# Reshaping an antibody against acyl carrier protein

The target is acyl carrier protein from Alphaproteobacteria: MNSALLNVILTAIRNALSEVTERPVAALSLDMKLDRDFDLDSFMFVQFLLSLEDKVENLRFDPLALGEADFNVIGNLATYISSQALAKAP

The starting antibody Fv, numbered sequentially along each chain: VH: EVQLQESGTELVKPGASVKISCKASGYTFTGASMHWVKQRPEQGLEWIGYIKPSSGKIKYNEKFKVKATLTADQSSSTAYMQLNSLTSEDSAVYFCKREFGVNPGDDYWGQGTTLTVSS VL: DIELTQSPSSLSASLGGKVTITCKASQDIKGFVGWYQHKPGKGPRLLIHYALVLAPGIPSRFRGSGSGRDYSFSISNLEGGDIATYYCLQAVPTITFGGGTKLEIK

Co-folded model of the target and the binder:
């Protein structure tokens, strides 16, 4: 994943987190966890995912991926979003 | 073992206030949020709001913002919900519910508190 | 707020049978729907999340499906222990529940 794409993805993640937590969010690192570092519960996690789908064109979270991948870890989430952007390129 | 122990059944008069408690054990109280849910047989389940004991952050369902006040006491690991200006519409079973982490399978509920508002 | 219209409000079925419950949202909820079982004297229990993913420990005779605004939940091989009220739930912007479906087994 190139650094320009990663920066766009992390900016979307920051903005969605800020929206859901109702506070500013500093720069992210890939090893951060949504529950530990941002106090998300399962209710807020769904709100975060929906906010993220609104911020990233053509992003849709596949239910099976949500059940299998550990999207609590920001790096795993960024990888998934990147795979969706590449898969949808014409 | 996670346990949530709610206060006992309450019989109160219209216009009064009541404070329902939810005592938590078996986990770090400040590491999770506490949600409150209202259950009536004909109207089903309604979400009231949550409190995060770590920060004191609270979010209400707008319908309940005037009716309910959520608090938490870290020293006793107890969450509270005060209901004000009681009417017969407030007669219900009230549940506390612990939410921890982003995976919904970690889902623990109190036994419920039955509130009866009668004149 | 998003409204969830759950149908039917009550069901009666035989042991070993199959029932299907539907939940229609007032707008696209993108698969972010849960299904809960509620028995008297207990707190609700999560059965399915993300429309189709079984919660831990839930047997595969419980199934969910749907997309957009239209979601379904089914129970196959009905057992006496399935007597309960079932709710759909969504969480954006606030948590809302469907009206519930009371299941009786004869």
């Amino acid at each position: 994943m190139n650094s320009a794409l990663l920066n766009v993805i992390l900016t979307a993640i920051r903005n969605a987190l800020s929206e859901v937590t109702e506070r500013p969010v500093a720069a992210l690192s890939l090893d951060m966890k949504l529950d530990r570092d941002f106090d998300l519960d399962s209710f807020m996690f769904v709100q975060f995912l929906l906010s993220l789908e609104d911020k990233v064109e053509n992003l849709r979270f596949d239910p099976l991926a949500l059940g299998e991948a550990d999207f609590n870890v920001i790096g795993n989430l960024a990888t998934y979003i990147s795979s969706q952007a590449l898969a949808k390129a014409p | 073992e996670v346990q949530l122990q709610e206060s006992g059944t309450e019989l109160v008069k219209p216009g009064a206030s009541v404070k329902i408690s939810c005592k938590a054990s078996g986990y770090t109280f400040t590491g999770a949020s506490m949600h409150w849910v209202k259950q009536r047989p004909e109207q089903g389940l309604e979400w009231i709001g949550y409190i995060k004991p770590s920060s004191g952050k609270i979010k209400y369902n707008e319908k309940f913002k005037v009716k309910a006040t959520l608090t938490a006491d870290q020293s006793s690991s107890t969450a509270y919900m005060q209901l004000n200006s009681l009417t017969s519409e407030d007669s219900a079973v009230y549940f506390c519910k612990r939410e921890f982490g982003v995976n919904p399978g970690d889902d623990y509920w109190g036994q419920g508190t039955t509130l009866t508002v009668s004149s | 707020d998003i409204e969830l219209t759950q149908s039917p409000s009550s069901l009666s079925a035989s042991l070993g049978g199959k029932v299907t419950i539907t939940c229609k949202a007032s707008q696209d909820i993108k698969g972010f729907v849960g299904w809960y079982q509620h028995k008297p004297g207990k707190g609700p229990r999560l059965l399915i999340h993300y429309a189709l993913v079984l919660a831990p420990g839930i047997p595969s005779r419980f199934r969910g499906s749907g997309s957009g605004r239209d979601y379904s939940f089914s129970i196959s091989n009905l057992e006496g222990g399935d007597i309960a009220t079932y709710y759909c739930l969504q969480a954006v912007p606030t948590i809302t529940f469907g009206g519930g479906t009371k299941l009786e087994i004869k």

Every structure and outcome here is a computer prediction, not a measurement.

The first design puts glycine in place of VH Ser54, leucine in place of VH Gly101 and valine in place of VL Ile29. It ranks far lower than its parent, the starting antibody. In CDR-H3, Gly101 had formed a backbone hydrogen bond with target Ser42. The variant cannot be placed reliably on the target, and no single change can be blamed.

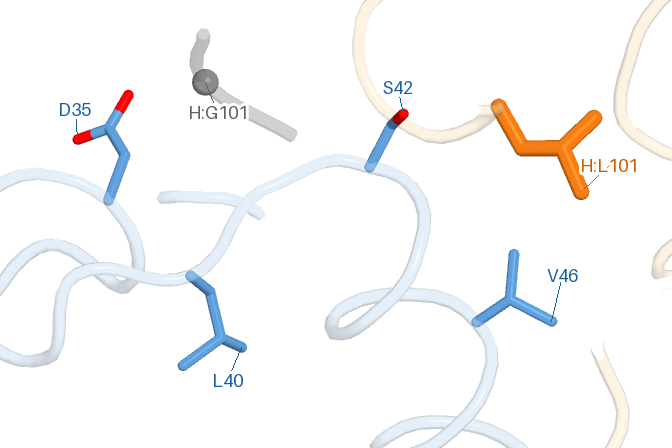
Leucine in place of VH Gly101, overlaid on the parent's pose near target Asp35, Leu40, Ser42 and Val46 (old residue gray, new orange, target blue). Throughout, dashed lines are the polar contacts of just the one model drawn; a bond that most other predictions lack is treated as absent in the text.

Tyrosine in place of VL Ile95, in CDR-L3, is predicted to improve binding, and this design becomes the parent. Both side chains rest against target Phe43, but an aromatic ring may fit it better. Elsewhere, VH Lys52 gains a salt bridge to target Asp39, and VH Glu99 and Asp107 gain hydrogen bonds to the target's Phe43 backbone and Ser42, respectively.

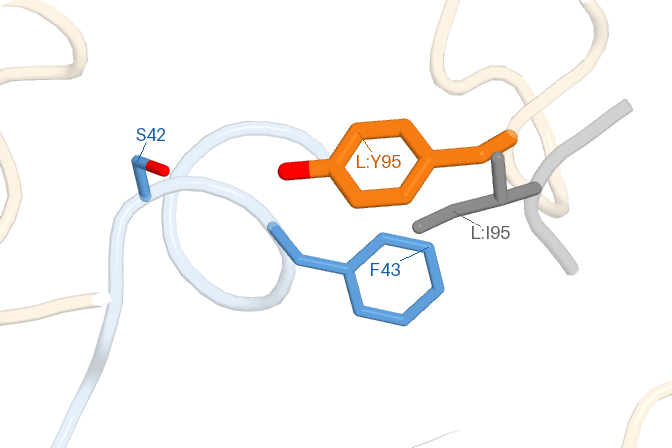
Tyrosine in place of VL Ile95, beside target Ser42 and Phe43.

With isoleucine in place of VH Pro104, in CDR-H3, the design ranks lower. Proline sits against target Ser42, which isoleucine only grazes. VH Ser33 and His35 lose their hydrogen bonds to target Asp41, although VH Tyr50 gains one. Proline's rigidity may help shape the loop.

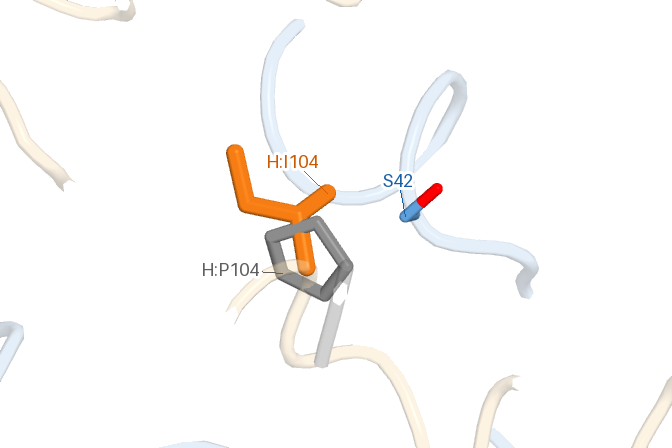
Isoleucine in place of VH Pro104, near target Ser42.

Arginine in place of VH Ser54, proline in place of VL Leu52 and phenylalanine in place of VL Tyr95 together give a predicted loss. Arginine forms a salt bridge with target Asp39, but VH Lys52 loses its own. In CDR-L2, proline gives up most of leucine's contact with target Pro63 and Leu64, while the new phenylalanine still meets target Phe43. The separate effects are unresolved.

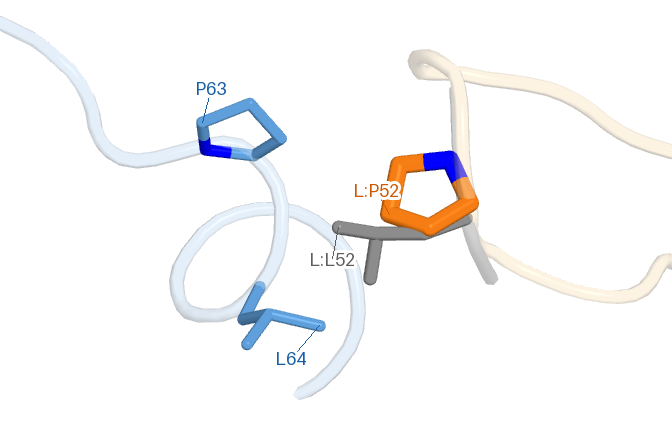
Proline in place of VL Leu52, near target Pro63 and Leu64.

Serine in place of VH Asn103 is predicted to impair binding. This CDR-H3 asparagine only brushes target Ser42, and serine makes no lasting contact. The cost may be indirect: VH His35 loses its hydrogen bond to target Asp41, and VH Trp47 its contact with target Phe43.

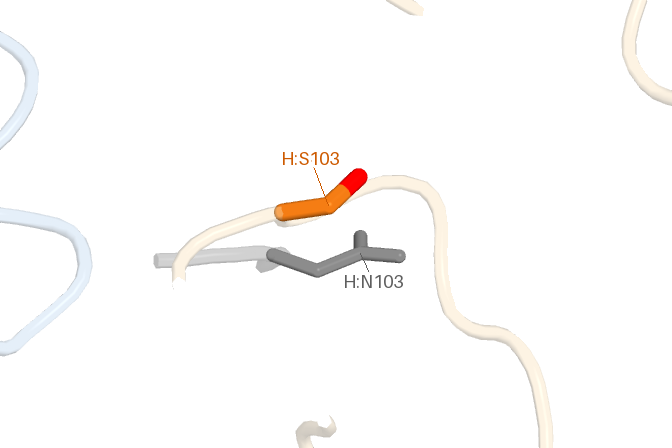
Serine in place of VH Asn103.

Tryptophan in place of VH Pro104 ranks lower than the parent. Despite its size, it hardly reaches target Ser42, where proline was seated, and hydrogen bonds from VH His35 to target Asp41 and VH Asp107 to target Ser42 disappear. Bulk seems a poor substitute for proline's backbone constraint.

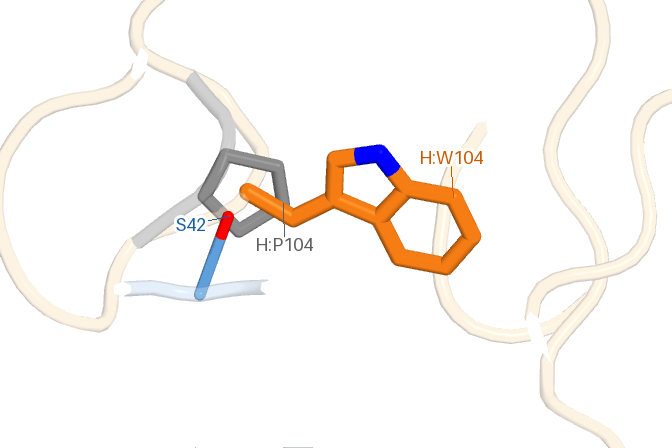
Tryptophan in place of VH Pro104, near target Ser42.

In CDR-L2, histidine in place of VL Tyr50 brings a predicted loss. Tyrosine covers target Pro63 and Leu66, whereas histidine keeps only Leu66. A smaller, more polar ring probably suits this hydrophobic patch less well.

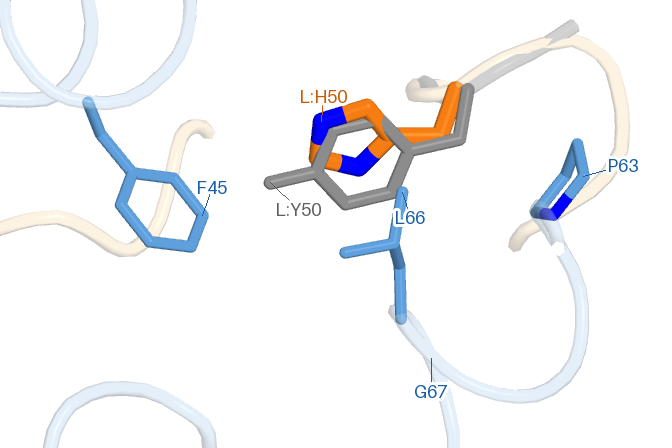
Histidine in place of VL Tyr50, with target Phe45, Pro63, Leu66 and Gly67.

The next design has alanine in place of VH Ser54, tyrosine in place of VH Glu99 and leucine in place of VL Val53. It ranks far lower, with no dependable bound arrangement. Glu99, in CDR-H3, had hydrogen bonded to target Ser42 and the Phe43 backbone. Tyrosine may crowd that spot, though the other changes could also be responsible.

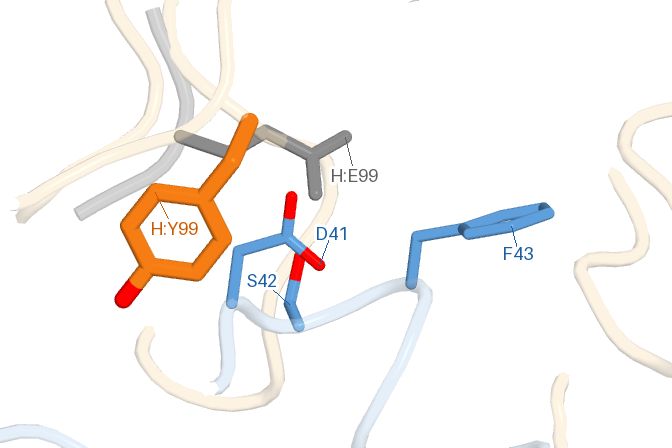
Tyrosine in place of VH Glu99, overlaid on the parent's pose near target Asp41, Ser42 and Phe43.

Serine in place of VH Glu99, isoleucine in place of VL Gly31 and tyrosine in place of VL Phe32 yield a predicted gain, and all are carried forward. Glutamate held a negative charge near the negative target Asp41; neutral serine hydrogen bonds to both that residue and target Ser42. In CDR-L1, isoleucine reaches target Pro63, where glycine had no stable contact. Tyrosine keeps phenylalanine's contacts with target Val46, Leu49 and Leu50, loses Leu66 and adds a hydrogen bond to target Glu53. Each change plausibly contributes, but none is tested alone.

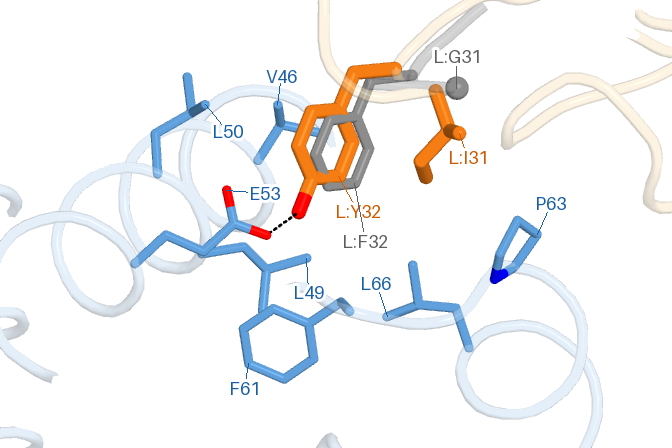
Tyrosine in place of VL Phe32 and isoleucine in place of VL Gly31, with target Val46, Leu49, Leu50, Glu53 and Pro63.

Serine in place of VL Leu52 ranks about level with the new parent and is not kept. Leucine's packing against target Pro63 and Leu64 largely vanishes, perhaps offset by a new salt bridge from VL Asp28 to target Arg60.

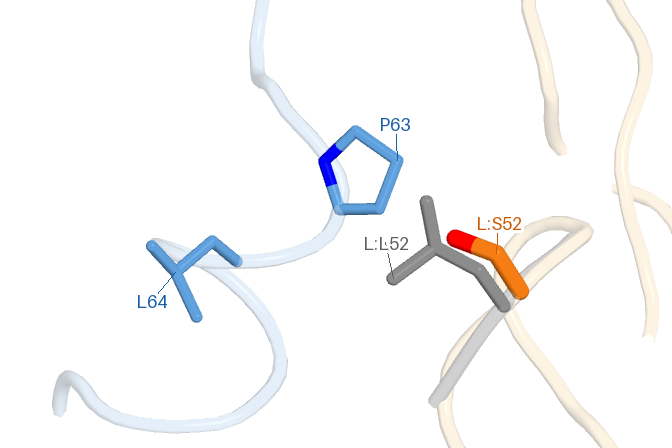
Serine in place of VL Leu52, near target Pro63 and Leu64.

Threonine in place of VH Lys57, in CDR-H2, leaves predicted binding essentially unchanged, so the parent stays. Lysine's hydrogen bond to the backbone of target Thr21 goes unreplaced, suggesting that it matters little.

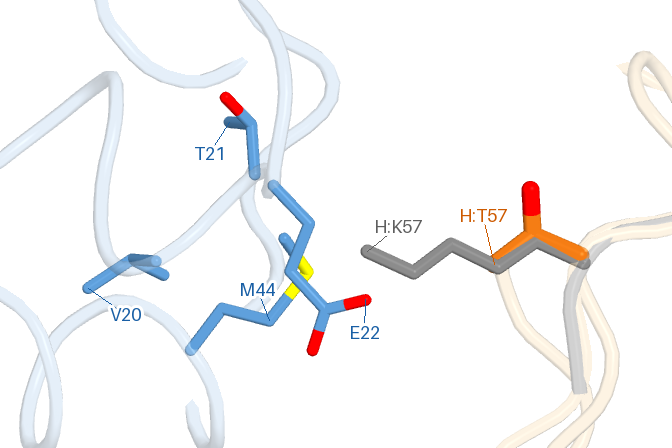
Threonine in place of VH Lys57, with target Val20, Thr21, Glu22 and Met44.

With arginine in place of VL Pro93, in CDR-L3, the design ranks higher and becomes the parent. Proline's backbone hydrogen bond to target Gln47 passes to neighboring VL Val92, while arginine itself finds no consistent partner. These contacts do not explain the gain.

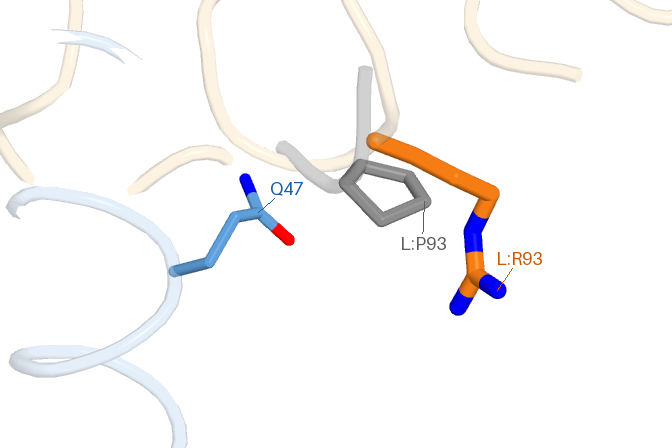
Arginine in place of VL Pro93, near target Gln47.

Leucine in place of VH Gly101, now on its own, is predicted to impair binding. It trades glycine's backbone hydrogen bond to target Ser42 for contact with target Leu34, Asp35, Leu40, Asp41, Phe45 and Asn72. VH His35 and Ser99 lose their hydrogen bonds to target Asp41, though VH Lys52 gains a salt bridge there. The added packing apparently cannot repay the disturbed polar network.

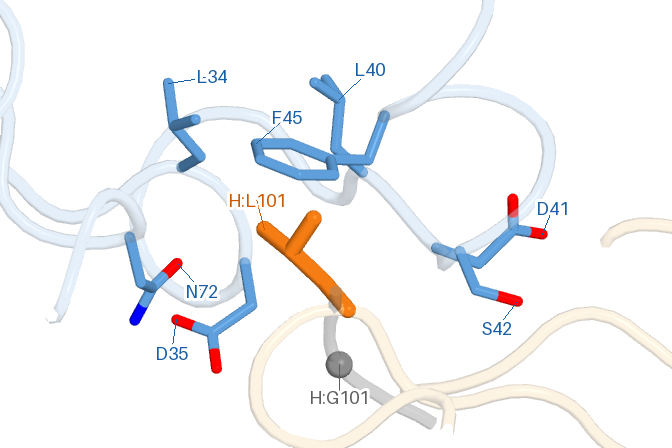
Leucine in place of VH Gly101, among target Leu34, Asp35, Leu40, Asp41, Ser42, Phe45 and Asn72.

Threonine in place of VH Ser99 ranks about the same, and serine stays. Threonine retains the hydrogen bond to target Asp41 but not the one to Ser42, so either small hydroxyl side chain seems acceptable.

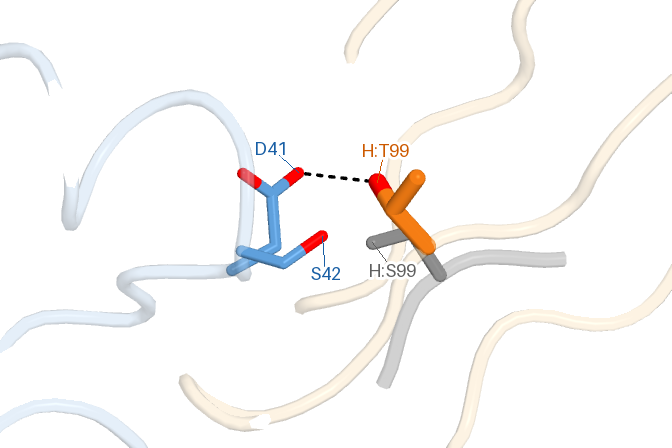
Threonine in place of VH Ser99, beside target Asp41 and Ser42.

Combining threonine in place of VH Ser99, phenylalanine in place of VL Tyr32 and valine in place of VL Ala91 gives a predicted loss. Threonine now only skims target Asp41 and Ser42. Phenylalanine keeps the hydrophobic contacts but lacks the hydroxyl to bond with target Glu53. In CDR-L3, valine still touches target Val46 but loses alanine's backbone hydrogen bond to target Gln47. Since threonine alone is neutral, the VL changes are implicated, by themselves or in combination with it.

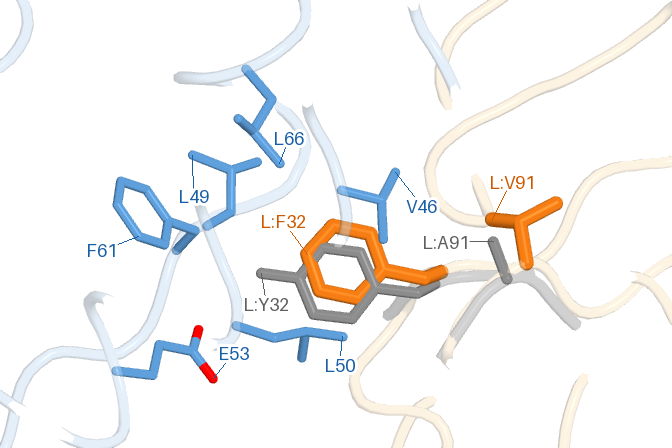
Phenylalanine in place of VL Tyr32 and valine in place of VL Ala91, with target Val46, Leu49, Leu50 and Glu53.

The best design carries VH Ser99 with VL Ile31, Tyr32, Arg93 and Tyr95. It ranks far higher than the start, and its interface is predicted with confidence: VH: EVQLQESGTELVKPGASVKISCKASGYTFTGASMHWVKQRPEQGLEWIGYIKPSSGKIKYNEKFKVKATLTADQSSSTAYMQLNSLTSEDSAVYFCKRSFGVNPGDDYWGQGTTLTVSS VL: DIELTQSPSSLSASLGGKVTITCKASQDIKIYVGWYQHKPGKGPRLLIHYALVLAPGIPSRFRGSGSGRDYSFSISNLEGGDIATYYCLQAVRTYTFGGGTKLEIK

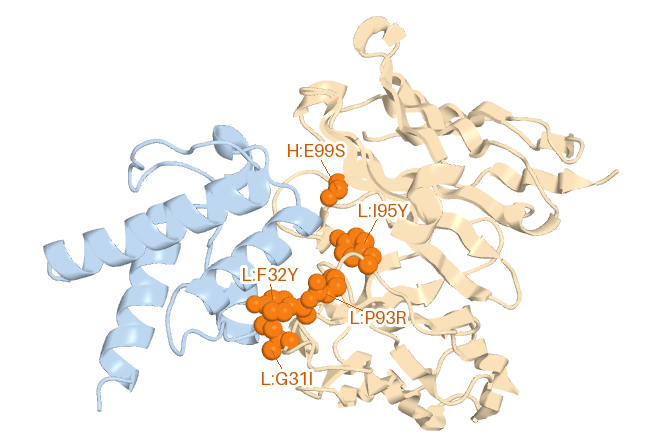
The final complex, with the target pale blue, the antibody pale orange and changed side chains as orange spheres.

Around target Asp41 and Ser42, the predictions favor a compact hydrogen bond network: VH Ser33, His35 and Asp107, a small hydroxyl side chain at VH 99, and a CDR-H3 that keeps Gly101, Asn103 and Pro104. Nearby, positive VH Lys52 complements target Asp39, while aromatic VL Tyr95 and VH Trp47 meet target Phe43.

Across the target's hydrophobic surface from Val46 to Leu66, they favor VL Tyr50 and, as part of a combined change, nonpolar VL Ile31 and VL Tyr32, whose hydroxyl reaches target Glu53. Arginine is preferred over proline at VL 93 for unclear reasons, and VH 57 and VL 52 each tolerate a small polar residue. The predictions argue against adding bulk to CDR-H3 at the positions tested, especially when it costs hydrogen bonds to target Asp41 and Ser42.